Replacing Interface Residues in a Nanobody Against a Bacterial RNA-Binding Protein

The target is a bacterial RNA-binding protein, possibly one domain of a longer chain. The binder is a nanobody, a single antibody domain that usually meets its target through three loops, CDR1 to CDR3. The structures and binding outcomes described here all come from a structure prediction model; none was measured in a laboratory.

Target sequence: MAQTEHNDVILESTITCPHCGHQQLERMPVNACVHFYDCVGCGQMLRPRPGDCCVFCSYGSVKCPSCQ

Starting design: QVQLVETGGGLVQAGGSLRLSCVASGGTFSTLTMGWFRQAPGKERDFVAGIRPSGGETYYQDSVKGRFTISRDNAKNTVYLQMNSLKPEDTAVYYCKAVWRSGDSYLNVYYVWGRGTLVTVSS

In silico complex, binder last:
Amino acid sequence: MAQTEHNDVILESTITCPHCGHQQLERMPVNACVHFYDCVGCGQMLRPRPGDCCVFCSYGSVKCPSCQ
Amino acid sequence: QVQLVETGGGLVQAGGSLRLSCVASGGTFSTLTMGWFRQAPGKERDFVAGIRPSGGETYYQDSVKGRFTISRDNAKNTVYLQMNSLKPEDTAVYYCKAVWRSGDSYLNVYYVWGRGTLVTVSS
């Protein structure tokens, strides 16, 4: 899959923890899918929902770069 | 290095109570999110309760809500789990967890587990 130029890609995404509601602004990696994310609000580890490739697609305000 | 030691586990009859303690050392306790997790034989380690550094926000697994209370004493570097109305299904090894962030990236989130304390609830 051809990668979009960086001017077309949004790299900031706010993860909202589905368990405690803690919100954390993150800068997403361009060429990686994040499968494990530890919430500092409640201590629980987040994993993507079934069918999603990364935690940003599941819980983020913006999908990971490869899904944009 | 943050280290966690749990105490207070034991054998108790159903309907009884126990209080678990987790003493933290090596680090700044007031910045740690603290949690209790439990693992029954053959099962994954499950979340039980969590408490933010300020102590003002607490979170509970639905199955323990109303029966268990997490609290912290930052002067003693200790987090507690008060367990009331215990049931046989509460039998597990209980683990203390600390989580903190020391940077501007999700890659700078760290955690540590305690060694666990066994709670056995007999019918």

Residues are numbered sequentially along each chain shown, not by an antibody scheme. In the modelled complex, CDR3 does most of the work. The binder's Lys97 forms a salt bridge with the target's Asp38 and a hydrogen bond to the backbone of Gly43, while binder Arg101 pairs with target Glu26. Between these charged contacts, binder Val99, Tyr106 and Val109 lie against a patch that includes the target's Pro29, Val34, Tyr37 and Val40. From CDR1, Thr33 reaches target Val40 and Cys42. From CDR2, Tyr59 covers target Cys20 and Cys42, and Arg52 meets Gly41. Framework residue Phe47 rests on target Gln44. In each round below, replacements are made in the best design so far, called the reference.

1. Round 1 makes R101K + Y111A, both in CDR3. Arg101 pairs with the target's Glu26 and lies along Gln24; Tyr111 rests on target Asp38. Binding after R101K + Y111A is predicted to be better than that of the reference, so both replacements are carried forward. Lys101 keeps the salt bridge and the Gln24 contact and adds one with target Val40, while Ala111 only grazes Asp38. Lysine probably serves here because it keeps the positive charge. Nearby, the binder's Asp104 gains a backbone-to-backbone hydrogen bond with target Arg27. The two replacements' shares in the gain cannot be separated.

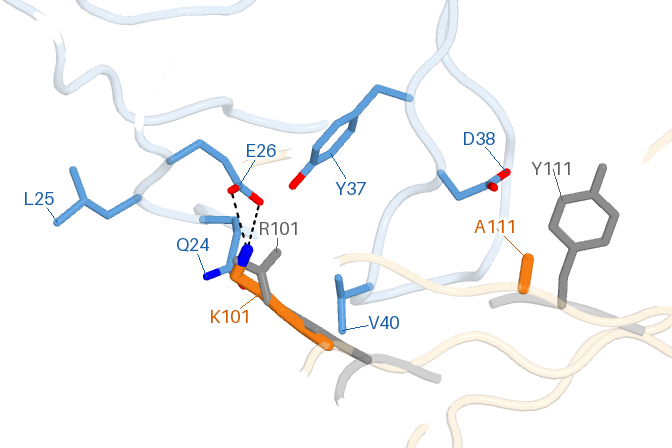
Close-up of R101K and Y111A, with the old side chains gray, the new ones orange and the target's Gln24, Leu25, Glu26, Tyr37, Asp38 and Val40 blue. Dashes in these pictures mark polar contacts in a single prediction; the discussion ignores those that don't recur across predictions.

2. Round 2 makes S105D + Y106Q, neighbors in CDR3. Ser105 has only slight contact with the target's Glu26 and Arg27. Tyr106 makes a hydrogen bond to Glu26 through its own backbone and packs against Glu26, Pro29 and Val34. Predicted binding by the S105D + Y106Q variant trails that of the reference, which stays as it was. Asp105 finds no lasting partner, and Gln106 merely skims target Arg27 and Pro29. A likely reason is that polar glutamine is a poor substitute for an aromatic ring against Pro29 and Val34. Binder Leu107 picks up contacts with Glu26, Pro29 and Tyr37, but the Asp104 hydrogen bond to Arg27 disappears.

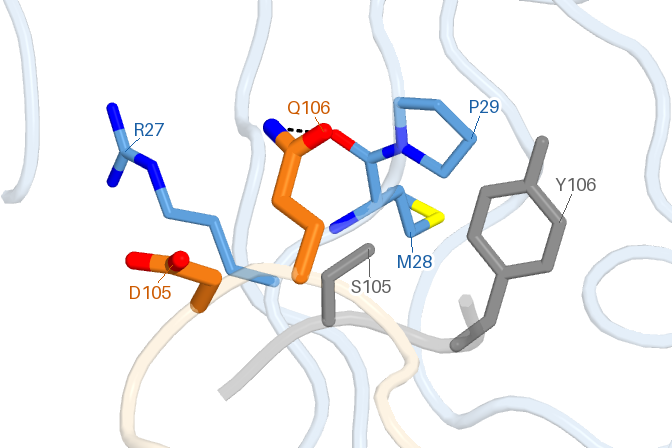
Close-up of Y106Q and S105D near the target's Arg27, Met28 and Pro29, with the old binder laid onto the new pose.

3. Round 3 makes R52Y in CDR2 and V109H in CDR3. Arg52 hydrogen-bonds to the target's His22 and to the backbone of Gly41; Val109 packs against target Tyr37, Asp38 and Val40. With R52Y + V109H in place, the binder is predicted to underperform the reference by a wide margin, and neither replacement is kept. Tyr52 retains the bond to His22 but not the one to Gly41. His109 still touches Tyr37 and Val40 and gains a hydrogen bond to the backbone of Asp38. Histidine's polarity may suit this largely greasy spot less well than valine, though the pair was never separated.

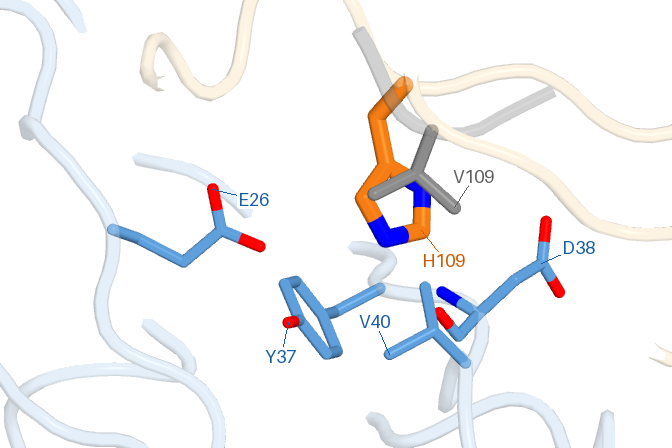
Close-up of V109H beside the target's Glu26, Tyr37, Asp38 and Val40.

4. Round 4 makes Y59W in CDR2 and V99S in CDR3. Tyr59 covers the target's Cys20 and Cys42, and Val99 packs against Asp38, Val40 and Gly43. Of the two, the reference and the Y59W + V99S variant, the better predicted binder is the reference, by a large margin. The model settles on no reliable placement for the variant, so there are no new contacts to compare. Tryptophan's extra bulk and serine's loss of greasy surface are both plausible causes.

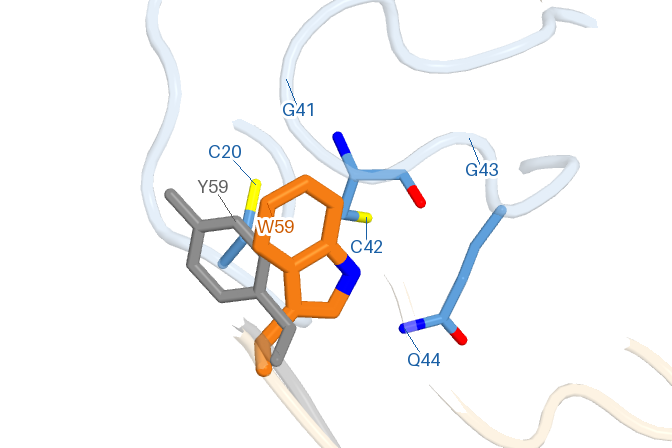
Close-up of Y59W near the target's Cys20, Gly41, Cys42, Gly43 and Gln44, with the variant laid onto the earlier design's pose.

5. Round 5 makes G50V in CDR2 with S105Y + Y106H in CDR3. Gly50 only brushes the target's Cys42, Ser105 lightly meets Glu26 and Arg27, and Tyr106 holds Glu26, Pro29 and Val34. G50V + S105Y + Y106H against the reference: predicted weaker, so the reference stands. Val50 now packs on target Cys42, and Tyr105 reaches Leu25 and bonds backbone to backbone with Arg27. His106, however, keeps only a faint touch on Glu26, and binder Thr33 and Tyr59 both lose their contact with Cys42. The new contacts apparently do not repay those losses.

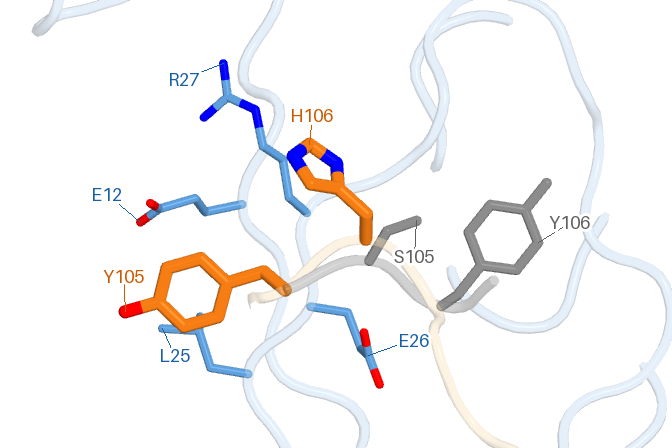
Close-up of Y106H and S105Y near the target's Glu12, Leu25, Glu26 and Arg27, with the old binder laid onto the new pose.

6. Round 6 makes K97H + Y106W + V109W, all in CDR3. Lys97 holds the target's Asp38 and the Gly43 backbone, Tyr106 sits at Glu26, Pro29 and Val34, and Val109 at Tyr37, Asp38 and Val40. The binder bearing K97H + Y106W + V109W is predicted to fall far short of the reference, which is retained. The modelled binder sits differently: His97 lies on target His35 and Phe36, Trp106 has no steady partner, and Trp109 spreads over Glu26, Val34, Tyr37 and Phe56. Losing the salt bridge to Asp38 probably contributes, but three changes at once leave the cause open.

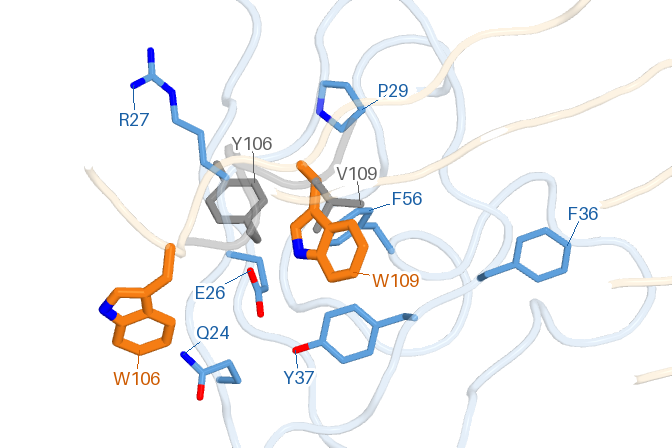
Close-up of V109W and Y106W near the target's Gln24, Glu26, Arg27, Pro29, Phe36, Tyr37 and Phe56, with the old binder laid onto the new pose.

7. Round 7 makes T33S in CDR1 and S105Q in CDR3. Thr33 hydrogen-bonds to the backbone of the target's Val40 and packs against Val40 and Cys42; Ser105 has only faint contact with Glu26 and Arg27. Binding after T33S + S105Q is predicted to be much worse than that of the reference, and neither replacement is adopted. Ser33 hydrogen-bonds to the backbones of Val40 and Gly41 but no longer packs on Val40 or Cys42, plausibly because serine lacks threonine's methyl group. Gln105 makes no lasting contact, and binder Tyr106 loses its backbone hydrogen bond to Glu26.

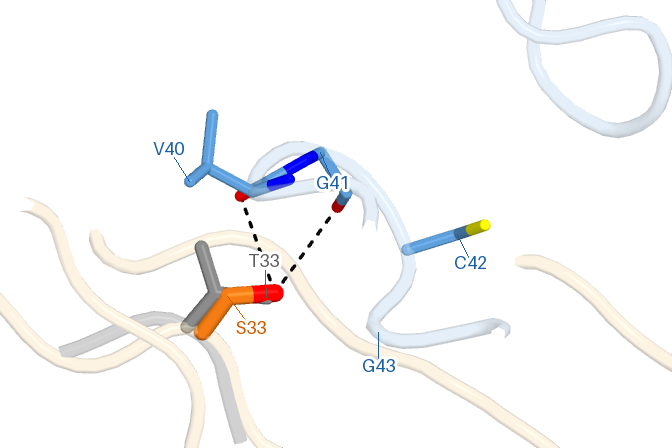
Close-up of T33S beside the target's Val40, Gly41, Cys42 and Gly43.

8. Round 8 makes R52L + Y59L in CDR2 and V109W in CDR3. Arg52 bonds to the target's His22 and the Gly41 backbone, Tyr59 covers Cys20 and Cys42, and Val109 packs on Tyr37, Asp38 and Val40. Predicted binding by the R52L + Y59L + V109W variant trails that of the reference by a large margin, so the reference is unchanged. No dependable pose emerges, and the contacts cannot say which change matters most. Leucine at 52 does remove a charged, hydrogen-bonding side chain, which may be part of the cost.

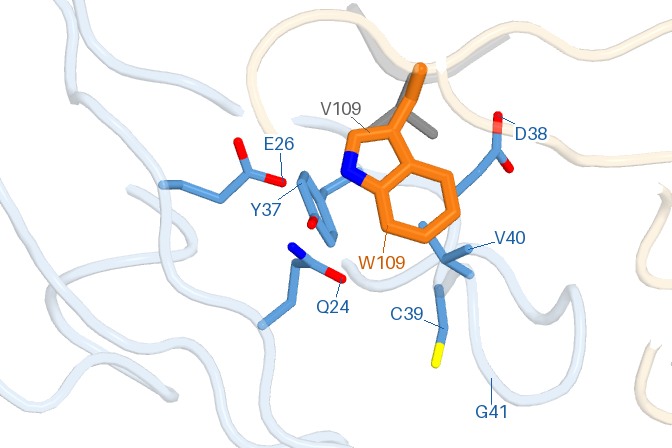
Close-up of V109W near the target's Gln24, Glu26, Tyr37, Asp38, Cys39, Val40 and Gly41, with the variant laid onto the earlier design's pose.

9. Round 9 makes E57R in CDR2 with D104S + N108G in CDR3. Asp104 bonds backbone to backbone with the target's Arg27; Glu57 and Asn108 have no steady target contact. With E57R + D104S + N108G in place, the binder is predicted to underperform the reference, which is kept. Ser104 preserves the backbone bond, and Arg57 and Gly108 touch nothing lasting. The listed contacts therefore do not explain the decline. Removing a negative charge close to Arg27 is one possible factor.

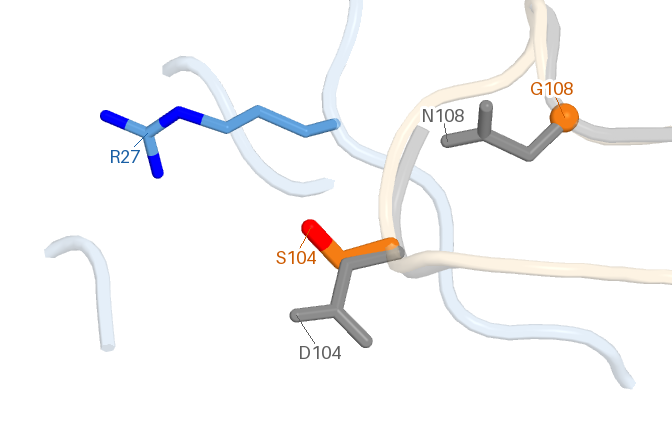
Close-up of D104S and N108G beside the target's Arg27.

10. Round 10 makes G50P in CDR2 with Y106P + V109I in CDR3. Gly50 just reaches the target's Cys42, Tyr106 engages Glu26, Pro29 and Val34, and Val109 packs on Tyr37, Asp38 and Val40. Of the two, the reference and the G50P + Y106P + V109I variant, the better predicted binder is the variant, and all three replacements join the reference. Pro50 packs on target Cys42. Pro106 gives up the backbone bond to Glu26 but lies against Glu26, Pro29, Tyr37 and Phe56. Ile109 keeps all of valine's contacts, probably because it is equally greasy and only slightly larger. The gain belongs to the set, not to any one member.

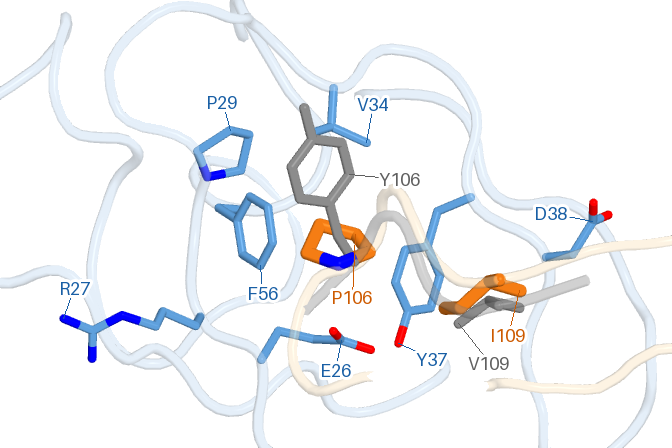
Close-up of Y106P and V109I near the target's Glu26, Arg27, Pro29, Val34, Tyr37, Asp38 and Phe56.

11. Round 11 makes R52E in CDR2 with K101Y + S105N in CDR3. In the updated reference, Arg52 only lightly meets the target's His22 and Gly41, Lys101 holds its salt bridge with Glu26, and Ser105 grazes Glu26, Arg27 and Pro29. R52E + K101Y + S105N against the reference: predicted far weaker, and nothing is carried forward. The model gives no trustworthy placement. Tyrosine at 101 cannot supply the positive charge that faced Glu26, a likely part of the loss.

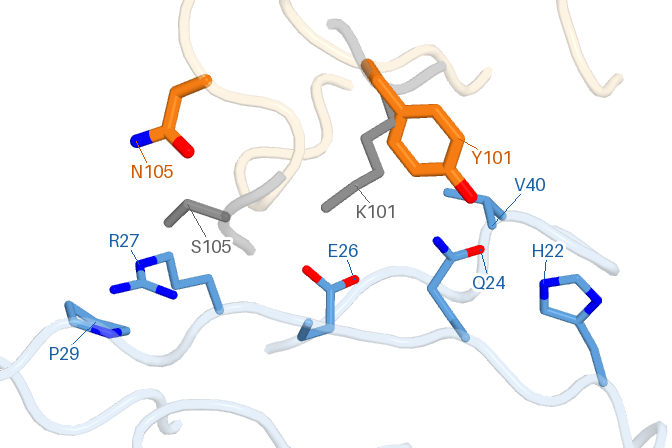
Close-up of K101Y and S105N near the target's His22, Gln24, Glu26, Arg27, Pro29 and Val40, with the variant laid onto the earlier design's pose.

12. Round 12 makes V99W + I109W, both in CDR3. Val99 packs on the target's Asp38 and Val40, and Ile109 on Tyr37, Asp38 and Val40. The binder bearing V99W + I109W is predicted to perform far below the reference, which remains in place. Again the modelled arrangement is too uncertain to read contacts from. Both tryptophans are greasy, like the residues they replace, so size is the more likely problem.

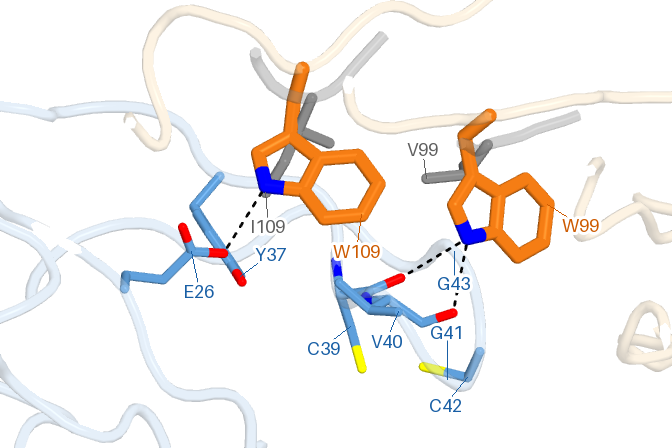
Close-up of I109W and V99W near the target's Glu26, Tyr37, Cys39, Val40, Gly41, Cys42 and Gly43.

13. Round 13 makes Y59W in CDR2 and A111D in CDR3. Tyr59 packs on the target's Cys20 and Cys42, while Ala111 lightly touches Asp38. Binding after Y59W + A111D is predicted to be much worse than that of the reference, so both positions revert. The pose cannot be relied on, and no new contacts can be described. Asp111 would bring a second negative charge near target Asp38, and repulsion between them may contribute.

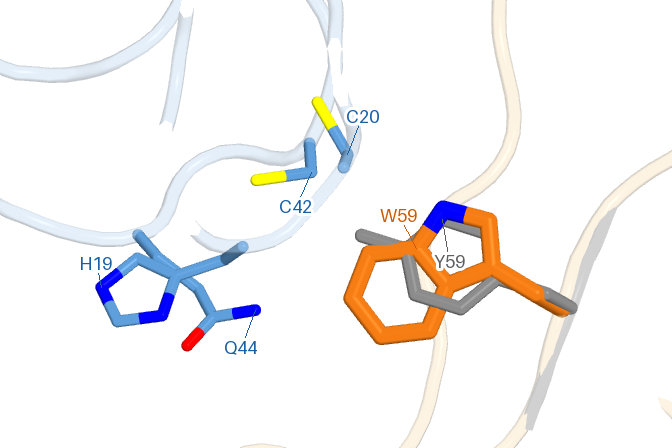
Close-up of Y59W near the target's His19, Cys20, Cys42 and Gln44, with the variant laid onto the earlier design's pose.

14. Round 14 makes K97R + L107Y in CDR3. Lys97 pairs with the target's Asp38 and hydrogen-bonds to the Gly43 backbone; Leu107 packs on Pro29. Predicted binding by the K97R + L107Y variant resembles that of the reference, and neither replacement is carried forward. Arg97 keeps both polar contacts and adds packing on target Met45, while Tyr107 keeps Pro29 and adds Val34. The preserved positive charge at 97 probably explains why so little changes.

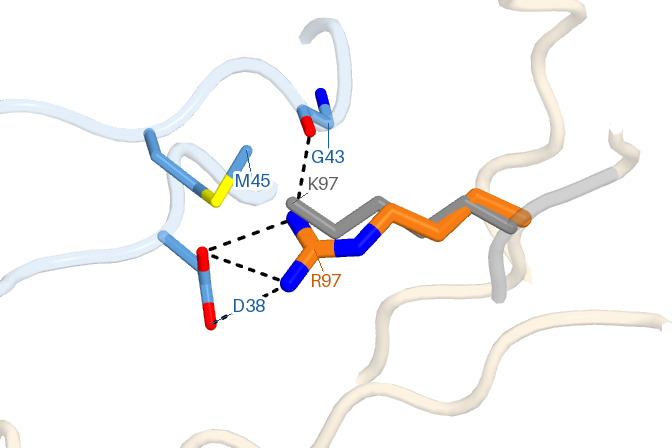
Close-up of K97R beside the target's Asp38, Gly43 and Met45.

15. Round 15 makes K97L + I109Y in CDR3. Lys97 again holds the target's Asp38 and the Gly43 backbone, and Ile109 packs on Tyr37, Asp38 and Val40. With K97L + I109Y in place, the binder is predicted to underperform the reference by a wide margin, and the reference stays. The pose changes: Leu97 lands on target Ala32, and Tyr109 contacts Glu26, Met28, Pro29, Val34, Tyr37 and Phe56. Leucine has no charge to pair with Asp38, which likely weakens the original arrangement, however many contacts Tyr109 makes.

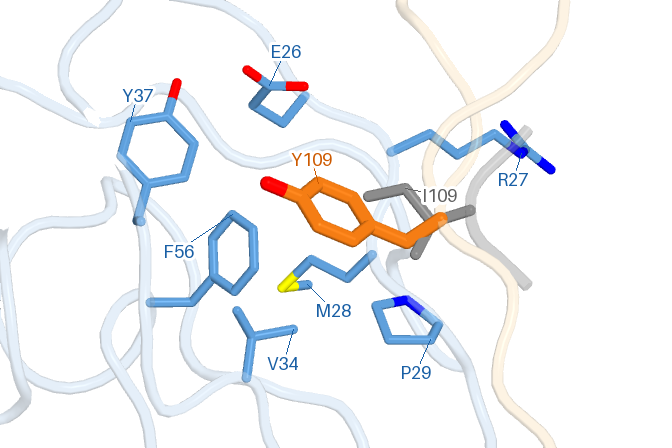
Close-up of I109Y near the target's Glu26, Arg27, Met28, Pro29, Val34, Tyr37 and Phe56, with the old binder laid onto the new pose.

16. Round 16 makes K97N + S105D + A111G in CDR3. Lys97 has its salt bridge to the target's Asp38 and its bond to Gly43; Ser105 and Ala111 make only slight contacts, the latter with Asp38. Of the two, the reference and the K97N + S105D + A111G variant, the better predicted binder is the reference, by a large margin. The binder adopts a different pose in which none of the three new residues has a steady target contact. Asparagine is polar but uncharged, so the loss of the salt bridge is the likeliest reason.

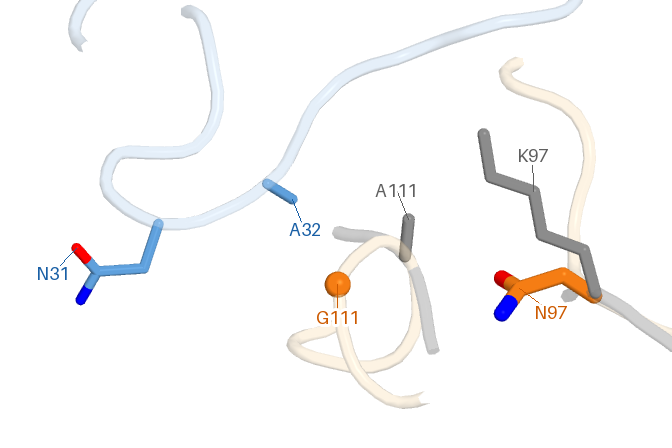
Close-up of K97N and A111G near the target's Asn31 and Ala32, with the old binder laid onto the new pose.

17. Round 17 makes K101A + P106H in CDR3. Lys101 pairs with the target's Glu26, and Pro106 packs on Glu26, Pro29, Tyr37 and Phe56. K101A + P106H against the reference: predicted far weaker, so neither is kept. Ala101 has no lasting contact, His106 moves onto target Arg27, and binder Asp104 loses both its backbone bond and its packing with Arg27. Alanine's inability to form the salt bridge probably accounts for part of this.

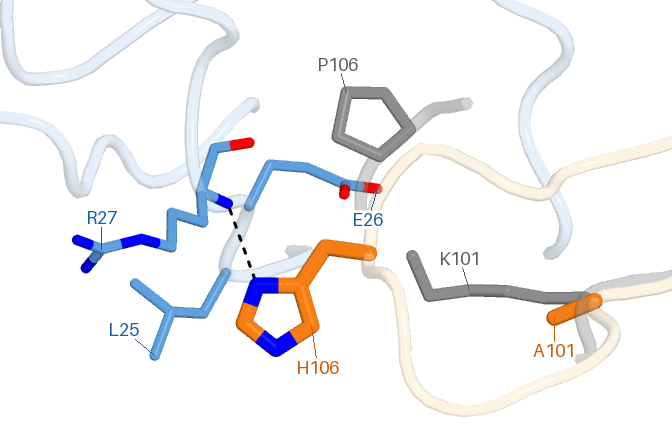
Close-up of P106H and K101A near the target's Leu25, Glu26 and Arg27, with the old binder laid onto the new pose.

18. Round 18 makes R52P in CDR2 with V99Q + L107E in CDR3. Arg52 lightly touches the target's His22 and Gly41, Val99 packs on Asp38 and Val40, and Leu107 on Pro29. The binder bearing R52P + V99Q + L107E is predicted to perform far below the reference, which is unchanged. The pose shifts: Gln99 moves to target Phe36, Pro52 and Glu107 make only faint contacts, and binder Thr33 loses its hold on Val40 and Cys42. Polar glutamine is probably a poor match for the greasy contact with Val40.

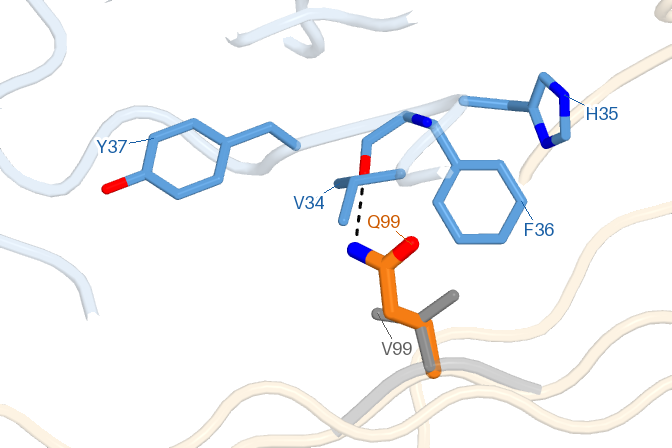
Close-up of V99Q near the target's Val34, His35, Phe36 and Tyr37, with the old binder laid onto the new pose.

The best design overall is therefore the one reached in round 10. It carries G50P, R101K, Y106P, V109I and Y111A, and is predicted to bind far better than the starting design.

Final design: QVQLVETGGGLVQAGGSLRLSCVASGGTFSTLTMGWFRQAPGKERDFVAPIRPSGGETYYQDSVKGRFTISRDNAKNTVYLQMNSLKPEDTAVYYCKAVWKSGDSPLNIYAVWGRGTLVTVSS

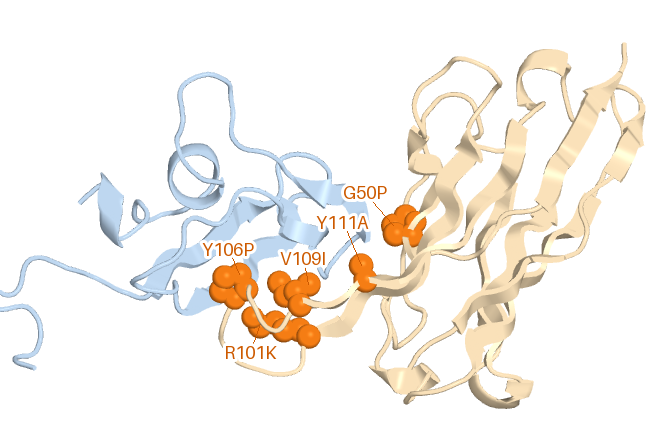
The whole final complex, with the target pale blue, the binder pale orange and the side chains that differ from the start shown as orange spheres.

What this target wants, according to the predictions, is a CDR3 with two positive charges and a compact greasy surface between them. Position 97 should carry a positive charge for target Asp38: arginine matches lysine there, while histidine, leucine and asparagine all accompany large losses. Position 101 needs a positive charge for Glu26, and tyrosine and alanine fare badly. Positions 99 and 109 favor small or medium greasy side chains, valine at 99 and valine or isoleucine at 109. Polar replacements and tryptophan at either position, and tyrosine at 109, all coincide with large losses.

At 106, proline belongs to the best design and tyrosine serves the earlier one, whereas glutamine, histidine and tryptophan appear only in weaker variants. Position 107 tolerates leucine or tyrosine against target Pro29; glutamate appears only in a much weaker variant. Small alanine suits 111, where aspartate and glycine both accompany losses. Serine at 105 is best left alone, although its contacts are slight and do not explain why.

Outside CDR3, the predictions favor threonine at 33, tyrosine at 59 and proline at 50. Arginine at 52 also seems worth keeping, though its contacts in the final model are faint. Since every round changed at least two residues, these are preferences drawn from combinations, and single replacements would be needed to confirm each one.